Target, an activator of Hsp90 ATPase homologue 1/2-like C-terminal domain-containing protein from Nocardioides: MDPHRHVVALDVDAATAFEVFTERISEWWPEAYSPDPDAFDGVRIEPRVGGLVVMTDIHGDELVLGEVTAWDPGTTYAQTWTLTQDPDSPSSLTVRFADTDTGSEVVVEHGGWHEGNVAHRDKFGDWPLILERFAFVSGT
Starting binder, a nanobody numbered sequentially along the chain shown: EVQLVESGGGLVQAGESLRLSCAASGSIADAKRVGWYRQPPGKQREGVAAITSEGYLLYAESVKGRFAISKANAKNTVYLQMNSLRPEDTAVYYCKVHKETNFYWGQGTQVTVSS

Co-folded model of the target and the binder:
């Protein structure tokens, strides 16, 4: 039931890291983590609590993969997570941002595991690779 | 503290190649990331290529298939082979190393690609 937890050090400030994680997610989200990598066109996040997290293909078809549950620029982003899961039993993603002496630190937690969804938890072992792409796009 | 010195920049014609070198004053074998970044005229600095501690290679989409990053740990040197250069590759190129809790940058080397 413990969340997947990862810490990423960046040499940009927390406000920039938040922007790259949210506004620029389409630049770093890997096409391999979509329903059809050959048709993948991007991901967007509507910038508000209750906003949708939407994956788009090259045909203009959309898939909702989550809903924003926290939007505090430069500090906290959170969403529900339904990609590869039952929409009625979502997991959760919480991302915390903090300035450091050398830039920022980003803590990514993929949790919200319970009896109804814990069978899916082991599908998410590739966060480290995905987050290396995030760090690269941030300029780190 | 690690000091980084880039070399190999210059003026070339479109379609030509350049090889950039970045000499580090200390070990890069245990760096969390080594990489190349560039700042085109009038634009923000952008990532070009990086090697992670696990050995994964990352490239900007605009340079995939044309540029190759490598490192020689025994020489504490990071390289960027730049083939099939285009005018839009014109920029100051910076070497960057992330080691322990610190980030180190070189002073940059100018690459200019004429049409």
């Amino acid at each position: 039931m413990d969340p997947h937890r990862h810490v990423v050090a960046l040499d940009v400030d927390a406000a920039t890291a938040f922007e790259v994680f949210t506004e620029r997610i389409s630049e770093w989200w890997p096409e391999a983590y979509s329903p059809d990598p050959d048709a993948f066109d991007g991901v967007r996040i509507e910038p508000r609590v209750g906003g949708l997290v939407v994956m788009t293909d090259i045909h203009g078809d959309e898939l909702v993969l989550g809903e924003v549950t926290a939007w505090d620029p430069g500090t906290t982003y959170a969403q529900t997570w339904t990609l590869t899961q039952d929409p009625d039993s979502p997991s959760s993603l919480t991302v915390r941002f903090a300035d450091t002496d050398t830039g920022s630190e980003v803590v990514v937690e993929h949790g919200g595991w319970h009896e109804g969804n814990v069978a899916h938890r082991d599908k998410f072992g590739d966060w480290p690779l995905i987050l290396e792409r995030f760090a690269f796009v941030s300029g780190t | 503290e690690v000091q980084l010195v880039e070399s190999g920049g210059g003026l070339v014609q479109a379609g030509e190649s350049l090889r950039l070198s970045c000499a580090a004053s200390g070990s890069i074998a245990d760096a969390k990331r080594v990489g190349w970044y560039r700042q085109p005229p009038g634009k923000q600095r952008e990532g070009v290529a990086a090697i992670t501690s696990e050995g994964y290679l990352l490239y900007a989409e605009s340079v995939k298939g044309r540029f190759a990053i490598s490192k020689a740990n025994a020489k504490n040197t990071v390289y960027l082979q730049m083939n099939s250069l285009r005018p839009e590759d014109t920029a100051v190129y910076y070497c960057k190393v992330h080691k322990e809790t610190n980030f180190y940058w070189g002073q940059g080397t100018q690459v200019t690609v004429s049409s």
The structures and the verdicts on binding below are all computed predictions of interface quality; no experiment stands behind them.

### Variant 1: Arg33Asn + His98Met

The first variant changes two loops of the binder. Arg33, in CDR1, forms a salt bridge with target Glu132, hydrogen-bonds to the backbone of Glu132 and Thr140, and packs against Phe136. His98, in CDR3, only grazes Ala9. With both mutations in place, the binder plausibly binds the target worse, by the model's estimate, and the starting design remains the incumbent. Neither Asn33 nor Met98 keeps a steady contact with the target. Binder Ser53 gains hydrogen bonds to Glu132, but Lys96 and Phe103 lose some of their contacts. Asn is shorter than Arg and carries no charge, so it probably cannot replace what Arg33 did, though the pair does not separate the two effects.

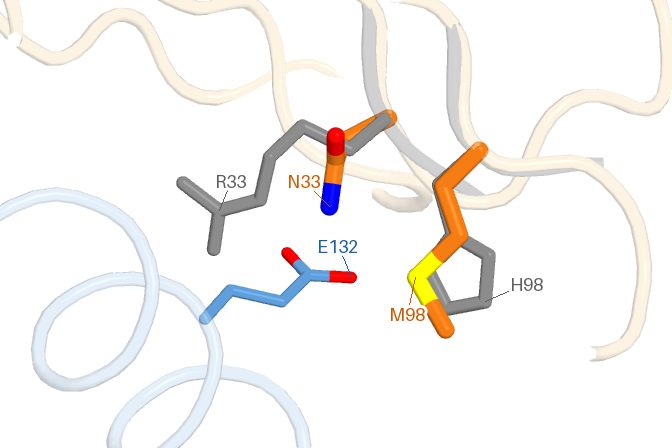
Arg33Asn + His98Met, with the old side chains in gray, the new ones in orange and target Glu132 in blue. Each close-up shows one of several predicted models, with close polar atoms joined by dashes; the description keeps to bonds found in a majority of the models.

### Variant 2: Leu58His

Leu58 lies in CDR2, where it packs against Phe136 on a helix of the target. The mutation swaps this greasy side chain for a polar, aromatic one. When introduced into this binder, Leu58His is predicted to impair binding to the target, and the incumbent stays. The model gives no reliable placement for His58, so its new contacts cannot be read. One plausible reason is that His is a less natural partner than Leu for the hydrophobic ring of Phe136, at least in this version of the binder.

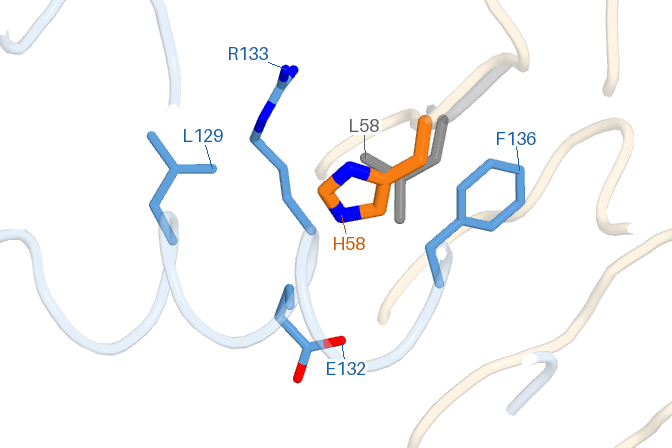
Leu58His, shown with target residues Leu129, Glu132, Arg133 and Phe136.

### Variant 3: Arg33Met

This variant returns to Arg33, with its salt bridge to Glu132, its hydrogen bonds to the target's backbone and its packing on Phe136. Met is also long and flexible, but it is uncharged. With Arg33Met, the binder appears in the model to bind the target more tightly, and the variant becomes the incumbent. Met33 packs against Glu132. Nearby, binder Tyr37 now packs on Phe136 and hydrogen-bonds to its backbone, while Leu58 reaches Arg133. The likely gain is that Met fills the space without a charge that must be kept satisfied in the interface, while its neighbors make more contact.

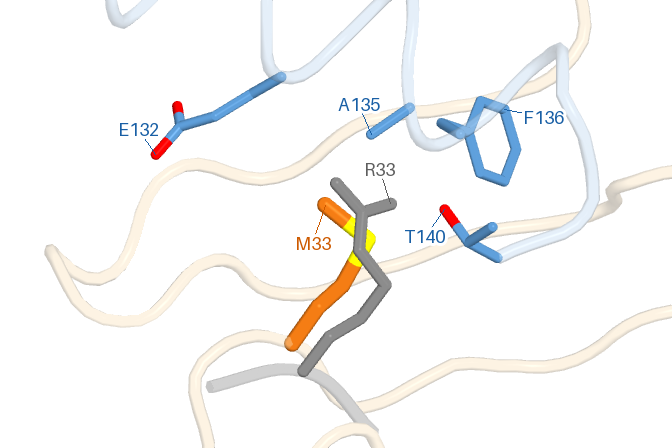
Arg33Met, shown with target residues Glu132, Ala135, Phe136 and Thr140.

### Variant 4: Ala50Met + Thr101Asn

Ala50, in CDR2, is a small residue that packs on Phe136. Thr101, in CDR3, lightly touches target Thr102. The variant puts a much longer side chain at the first position and an amide at the second. With both mutations in place, the binder plausibly binds the target far worse, according to the prediction, and the Met33 design remains the incumbent. No trustworthy pose emerges for either new side chain. Met50 may simply be too bulky for a place that holds Ala, but the two mutations arrive together and neither can be blamed alone.

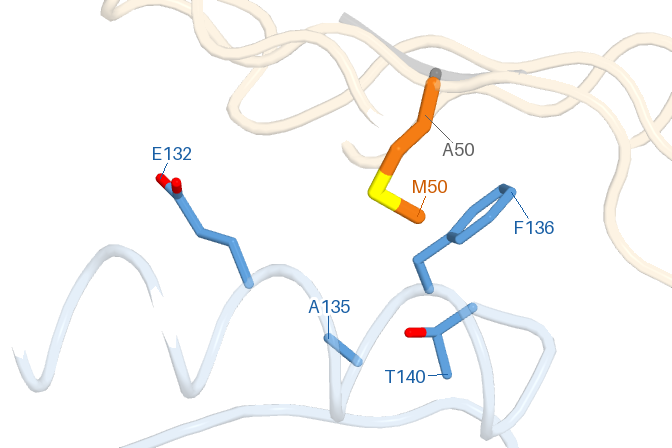
Ala50Met, laid onto the earlier design's pose, with target residues Glu132, Ala135, Phe136 and Thr140.

### Variant 5: Thr52Asp + Phe103Trp

Thr52, in CDR2, packs on Glu132. Phe103, in CDR3, covers Ala9, Leu10, Asp11 and Thr102 at the other side of the interface. One mutation adds a negative charge, and the other enlarges an aromatic ring system. When introduced together, they are predicted to impair binding to the target severely, and the incumbent is unchanged. The binder shifts in its pose: Asp52 forms a salt bridge with Arg133, but Trp103 has no steady contact, and Lys96 loses its salt bridge with Asp11. The new salt bridge probably does not repay these losses. Which mutation causes the shift remains open.

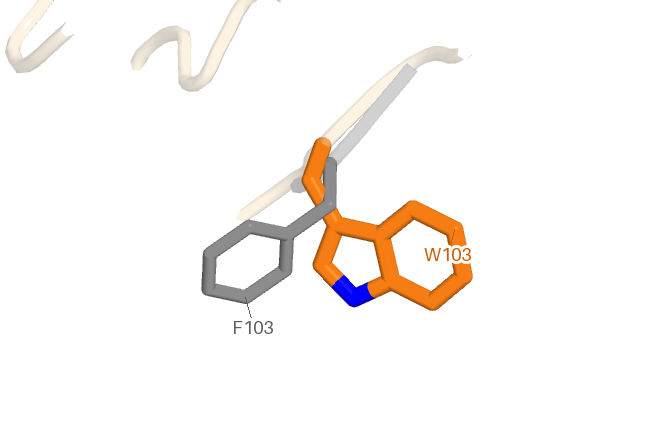
Phe103Trp, with the old binder laid onto the new pose and no target residue close enough to be drawn.

### Variant 6: Tyr56Asn + Phe103Trp

Phe103Trp is tried again, now beside a different CDR2 mutation. Tyr56 packs on Leu129 of the target's helix, and Phe103 makes the same contacts as before. With Tyr56Asn + Phe103Trp, the binder appears in the model to bind the target more tightly, so both mutations carry forward in a new incumbent. Asn56 makes only light contact with Leu129 and Glu132. Trp103 packs on Ala9, Leu10 and Asp11, and binder Trp105 now packs on Thr140, although Met33 loses its packing on Glu132. These contacts do not clearly explain the gain, nor do they show which mutation supplies it. They do show that Trp can fit at position 103.

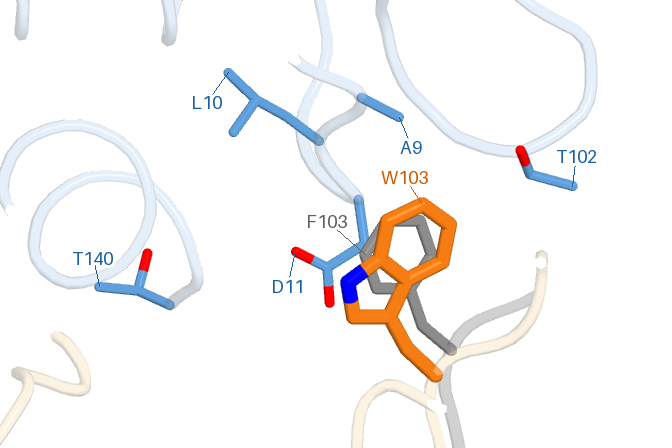
Phe103Trp, shown with target residues Ala9, Leu10, Asp11, Thr102 and Thr140.

### Variant 7: Trp103Asn

Trp103 now covers Ala9, Leu10 and Asp11. This single mutation replaces its broad aromatic surface with a small, polar amide. With it in place, the binder plausibly binds the target far worse, by the model's reckoning, and the incumbent stays. Asn103 has no dependable pose. Asn is probably too small and too polar to cover the hydrophobic patch formed by Ala9 and Leu10.

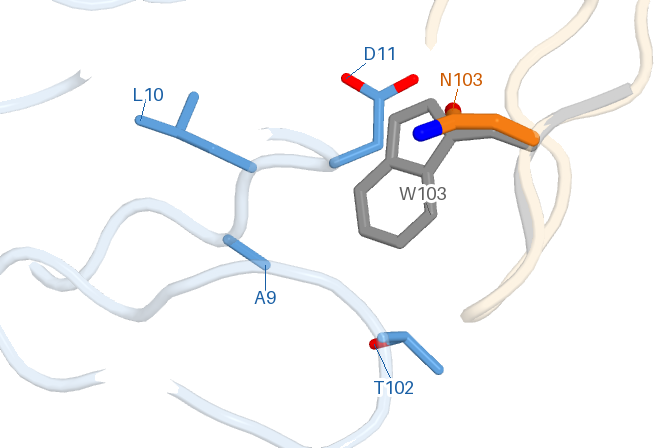
Trp103Asn, laid onto the earlier design's pose, with target residues Ala9, Leu10, Asp11 and Thr102.

### Variant 8: Tyr59Phe

Tyr59, near the end of CDR2, makes slight contact with Phe136. The mutation removes its hydroxyl group and keeps the ring. When introduced into this binder, Tyr59Phe is predicted to have about no effect on binding to the target, and the incumbent is kept. Phe59 touches Phe136 just as lightly. Asn56 gains a hydrogen bond to Glu132, but this brings no clear predicted benefit. The hydroxyl probably matters little here, since the contact at this position is the same without it.

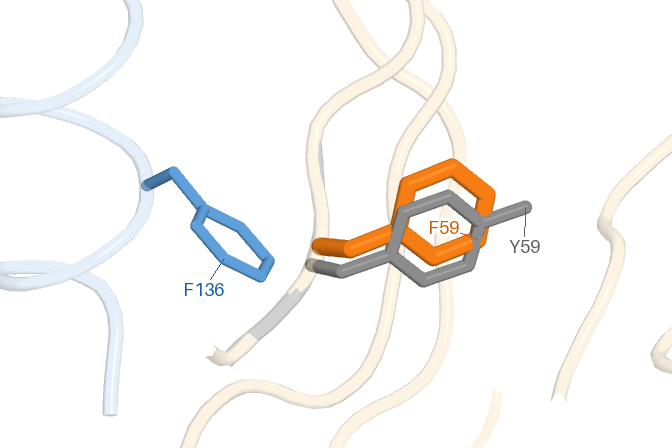
Tyr59Phe, shown with target residue Phe136.

### Variant 9: Lys96Tyr + Trp103Arg

Both mutations fall in CDR3. Lys96 forms a salt bridge with Asp11 and hydrogen-bonds to the backbone of Gly139, while Trp103 packs on Ala9, Leu10 and Asp11. Tyr removes the positive charge at 96, and Arg places one at 103. With Lys96Tyr + Trp103Arg, the binder appears in the model to bind the target much less tightly, and the incumbent holds. Neither new side chain is placed with confidence. The loss of a charge opposite Asp11 and of an aromatic surface over Leu10 could each contribute, but the pair does not divide the blame.

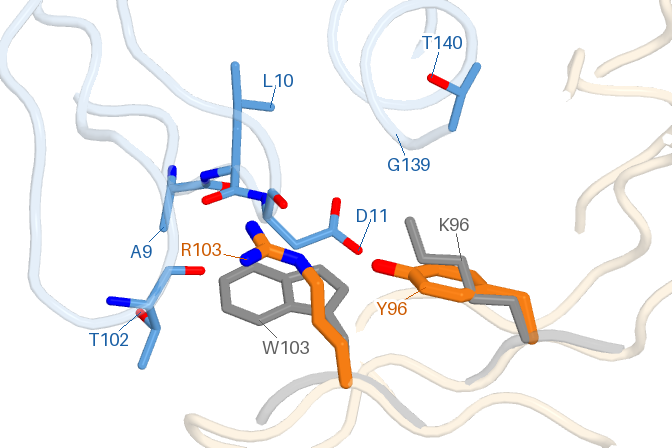
Lys96Tyr + Trp103Arg, laid onto the earlier design's pose, with target residues Ala9, Leu10, Asp11, Thr102, Gly139 and Thr140.

### Variant 10: Thr52Ser + Leu58His

Two CDR2 positions change. Thr52 packs on Glu132, and Leu58 packs on Arg133 and Phe136. Leu58His returns here in a binder that already carries Met33, Asn56 and Trp103, with Ser52 added. With both mutations in place, the binder plausibly binds the target better, in the model's view, and this variant becomes the incumbent. Ser52 and His58 each hydrogen-bond to Glu132, and His58 still packs on Arg133 and Phe136. Asn56 also hydrogen-bonds to Glu132. The likely reason is that polar side chains now serve the acidic Glu132 without giving up the packing around it. Whether His58 depends on Ser52 or on the earlier mutations is not settled.

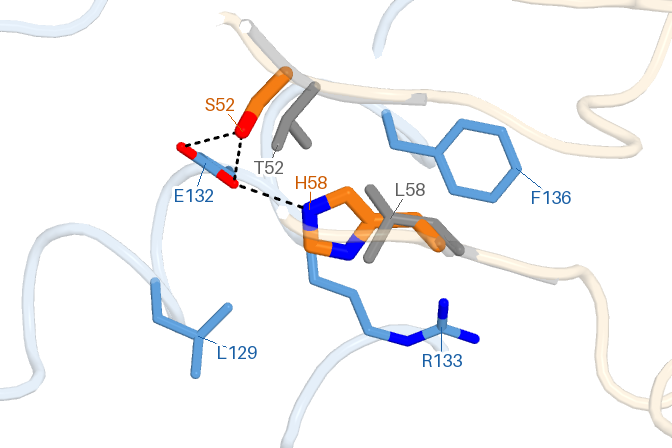
Thr52Ser + Leu58His, shown with target residues Leu129, Glu132, Arg133 and Phe136.

### Variant 11: Ala50Met + His58Trp

Ala50 still packs on Phe136, and His58 joins a hydrogen bond to Glu132 with packing on Glu132, Arg133 and Phe136. Both positions now receive larger side chains. When introduced together, these mutations are predicted to impair binding to the target severely, and the incumbent stays. Neither Met50 nor Trp58 has a reliable pose. Crowding against the helix is a reasonable suspicion, but this pair cannot say which side chain causes it.

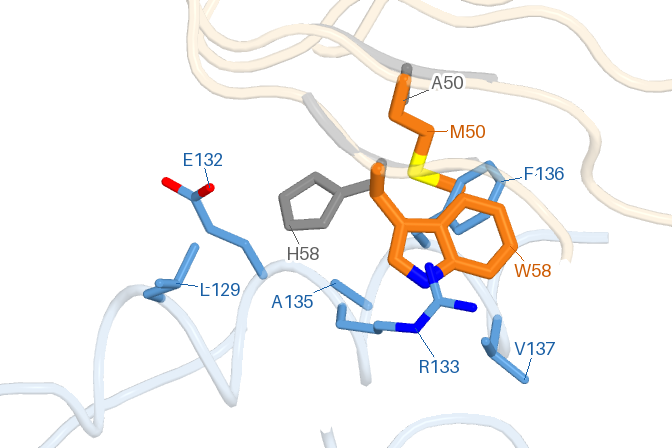
Ala50Met + His58Trp, laid onto the earlier design's pose, with target residues Leu129, Glu132, Arg133, Ala135, Phe136 and Val137.

### Variant 12: His58Gln + Asn102Leu

His58 is exchanged for Gln, which is polar but not aromatic. Asn102, in CDR3, lightly touches target Thr102 and becomes the greasier Leu. With His58Gln + Asn102Leu, the binder appears in the model to bind the target much less tightly, and the incumbent is retained. Gln58 hydrogen-bonds to Arg133 and packs on Arg133 and Phe136, but it loses Glu132. Met33 also loses its packing on Glu132, and Tyr37 its packing on Phe136. Leu102 touches Thr102 as lightly as Asn did. The weakened hold on Glu132 probably contributes, although the two mutations are not separated.

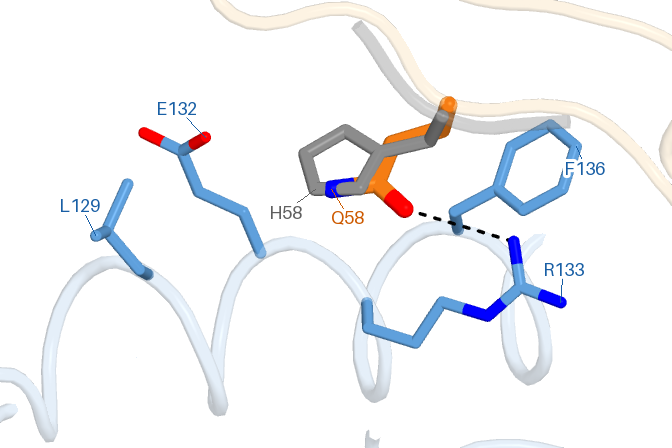
His58Gln, shown with target residues Leu129, Glu132, Arg133 and Phe136.

### Variant 13: His58Trp

This mutation appeared earlier beside Ala50Met and now stands alone. It replaces His58, with its hydrogen bond to Glu132 and its packing on three helix residues, by a larger aromatic side chain. With it in place, the binder plausibly binds the target far worse, as modelled, and the incumbent stays. Trp58 has no dependable pose. Its bulk is the likely problem, and the result shows that His58Trp is enough by itself to spoil the predicted interface.

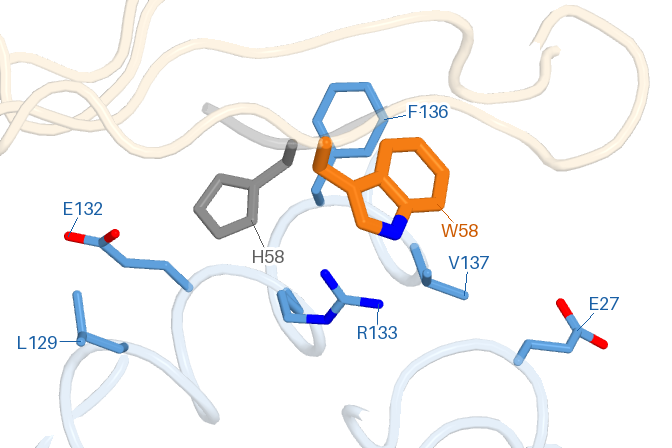
His58Trp, shown with target residues Glu27, Leu129, Glu132, Arg133, Phe136 and Val137.

### Variant 14: His58Gln + Lys96His

His58Gln returns, now with a change at Lys96, which holds Asp11 through a salt bridge and hydrogen-bonds to the backbone of Gly139. When introduced into this binder, the pair is predicted to impair binding to the target severely, and the incumbent is unchanged. Neither new side chain settles into a confident pose. His is shorter than Lys and often uncharged, so it may hold Asp11 less well, but the effect of Gln58 cannot be subtracted.

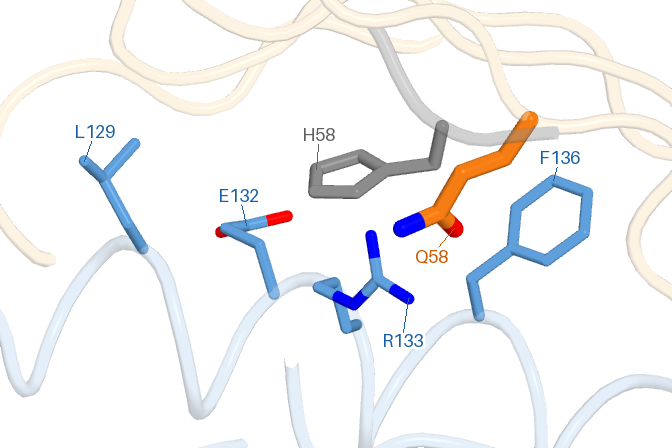
His58Gln, shown with target residues Leu129, Glu132, Arg133 and Phe136.

### Variant 15: His58Phe + Trp103Phe

Here both ends of the interface receive Phe. His58 gives up its polar ring, and Trp103, which covers Ala9, Leu10 and Asp11, gives up its larger one. With His58Phe + Trp103Phe, the binder appears in the model to bind the target less tightly, and the incumbent remains. Phe58 packs on Leu129, Glu132, Arg133 and Phe136 but cannot hydrogen-bond to Glu132. Phe103 keeps its old contacts and adds Thr102. The lost hydrogen bond is a likely factor, since packing is otherwise preserved at both positions.

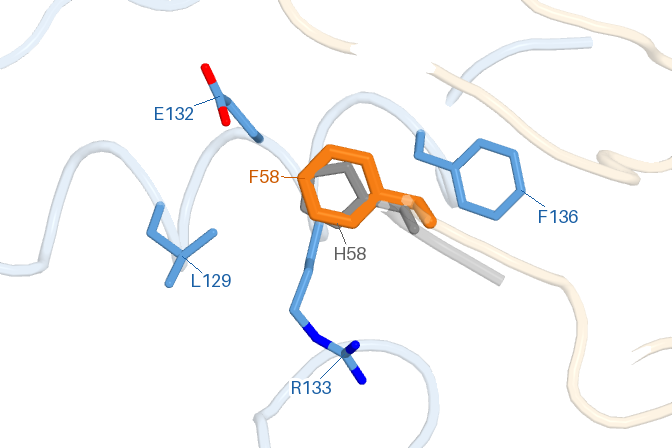
His58Phe, shown with target residues Leu129, Glu132, Arg133 and Phe136.

### Variant 16: Thr101Ile

Thr101, in CDR3, lightly touches target Thr102. Ile is greasier and has no hydroxyl group. With this mutation in place, the binder plausibly binds the target about the same, by prediction, and the incumbent stands. Ile101 touches Thr102 as lightly as before, while Tyr37 loses a hydrogen bond to the backbone of Gly139. So slight a contact probably leaves little for a side chain to gain or lose.

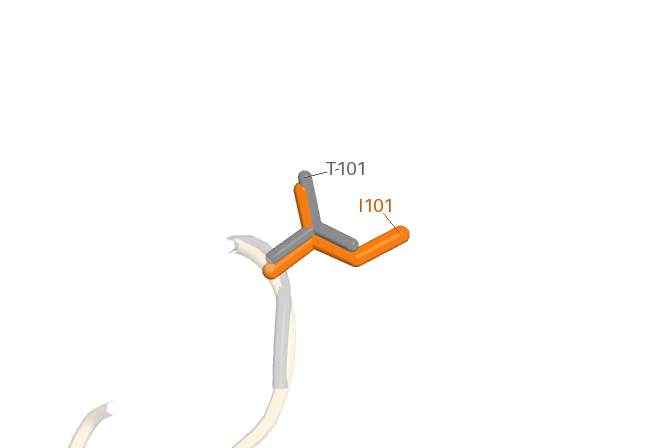
Thr101Ile, with no target residue close enough to be drawn.

### The final design

The best design is the variant that introduced Thr52Ser + Leu58His. It carries Arg33Met, Thr52Ser, Tyr56Asn, Leu58His and Phe103Trp, and it is predicted to bind far better than the starting binder.

Final binder: EVQLVESGGGLVQAGESLRLSCAASGSIADAKMVGWYRQPPGKQREGVAAISSEGNLHYAESVKGRFAISKANAKNTVYLQMNSLRPEDTAVYYCKVHKETNWYWGQGTQVTVSS

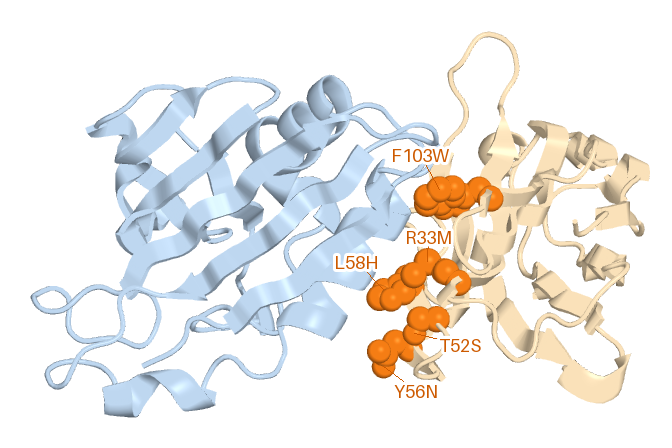
The whole final complex, with the target in pale blue, the binder in pale orange and the side chains that differ from the start as orange spheres.

### What this target wants from a binder

The predictions favor a binder that holds two regions at once: the helix bearing Leu129, Glu132, Arg133 and Phe136, and the patch around Ala9, Leu10 and Asp11.

On the helix side, position 58 is the most demanding. His suits it in the final setting, where it combines a hydrogen bond to Glu132 with packing. Trp fails there alone, and Gln and Phe do worse in pairs. Yet His also did worse in the starting binder, so its value depends on its surroundings. Position 52 favors a small polar residue such as Ser, and position 33 favors Met over Arg. Position 50 is best left as Ala, since both pairs containing Met50 fare far worse, although Met50 is never tested alone.

On the other side, position 103 wants a large aromatic residue. Trp serves well and Phe can make similar contacts, while Asn fails alone and Arg fails in a pair. Lys96 is worth keeping for its salt bridge with Asp11, though both of its replacements were tested only in pairs.

Positions 59 and 101 tolerate the single changes tried, so they offer little predicted gain. What to avoid is bulk at 58, probably bulk at 50, and a small polar residue at 103.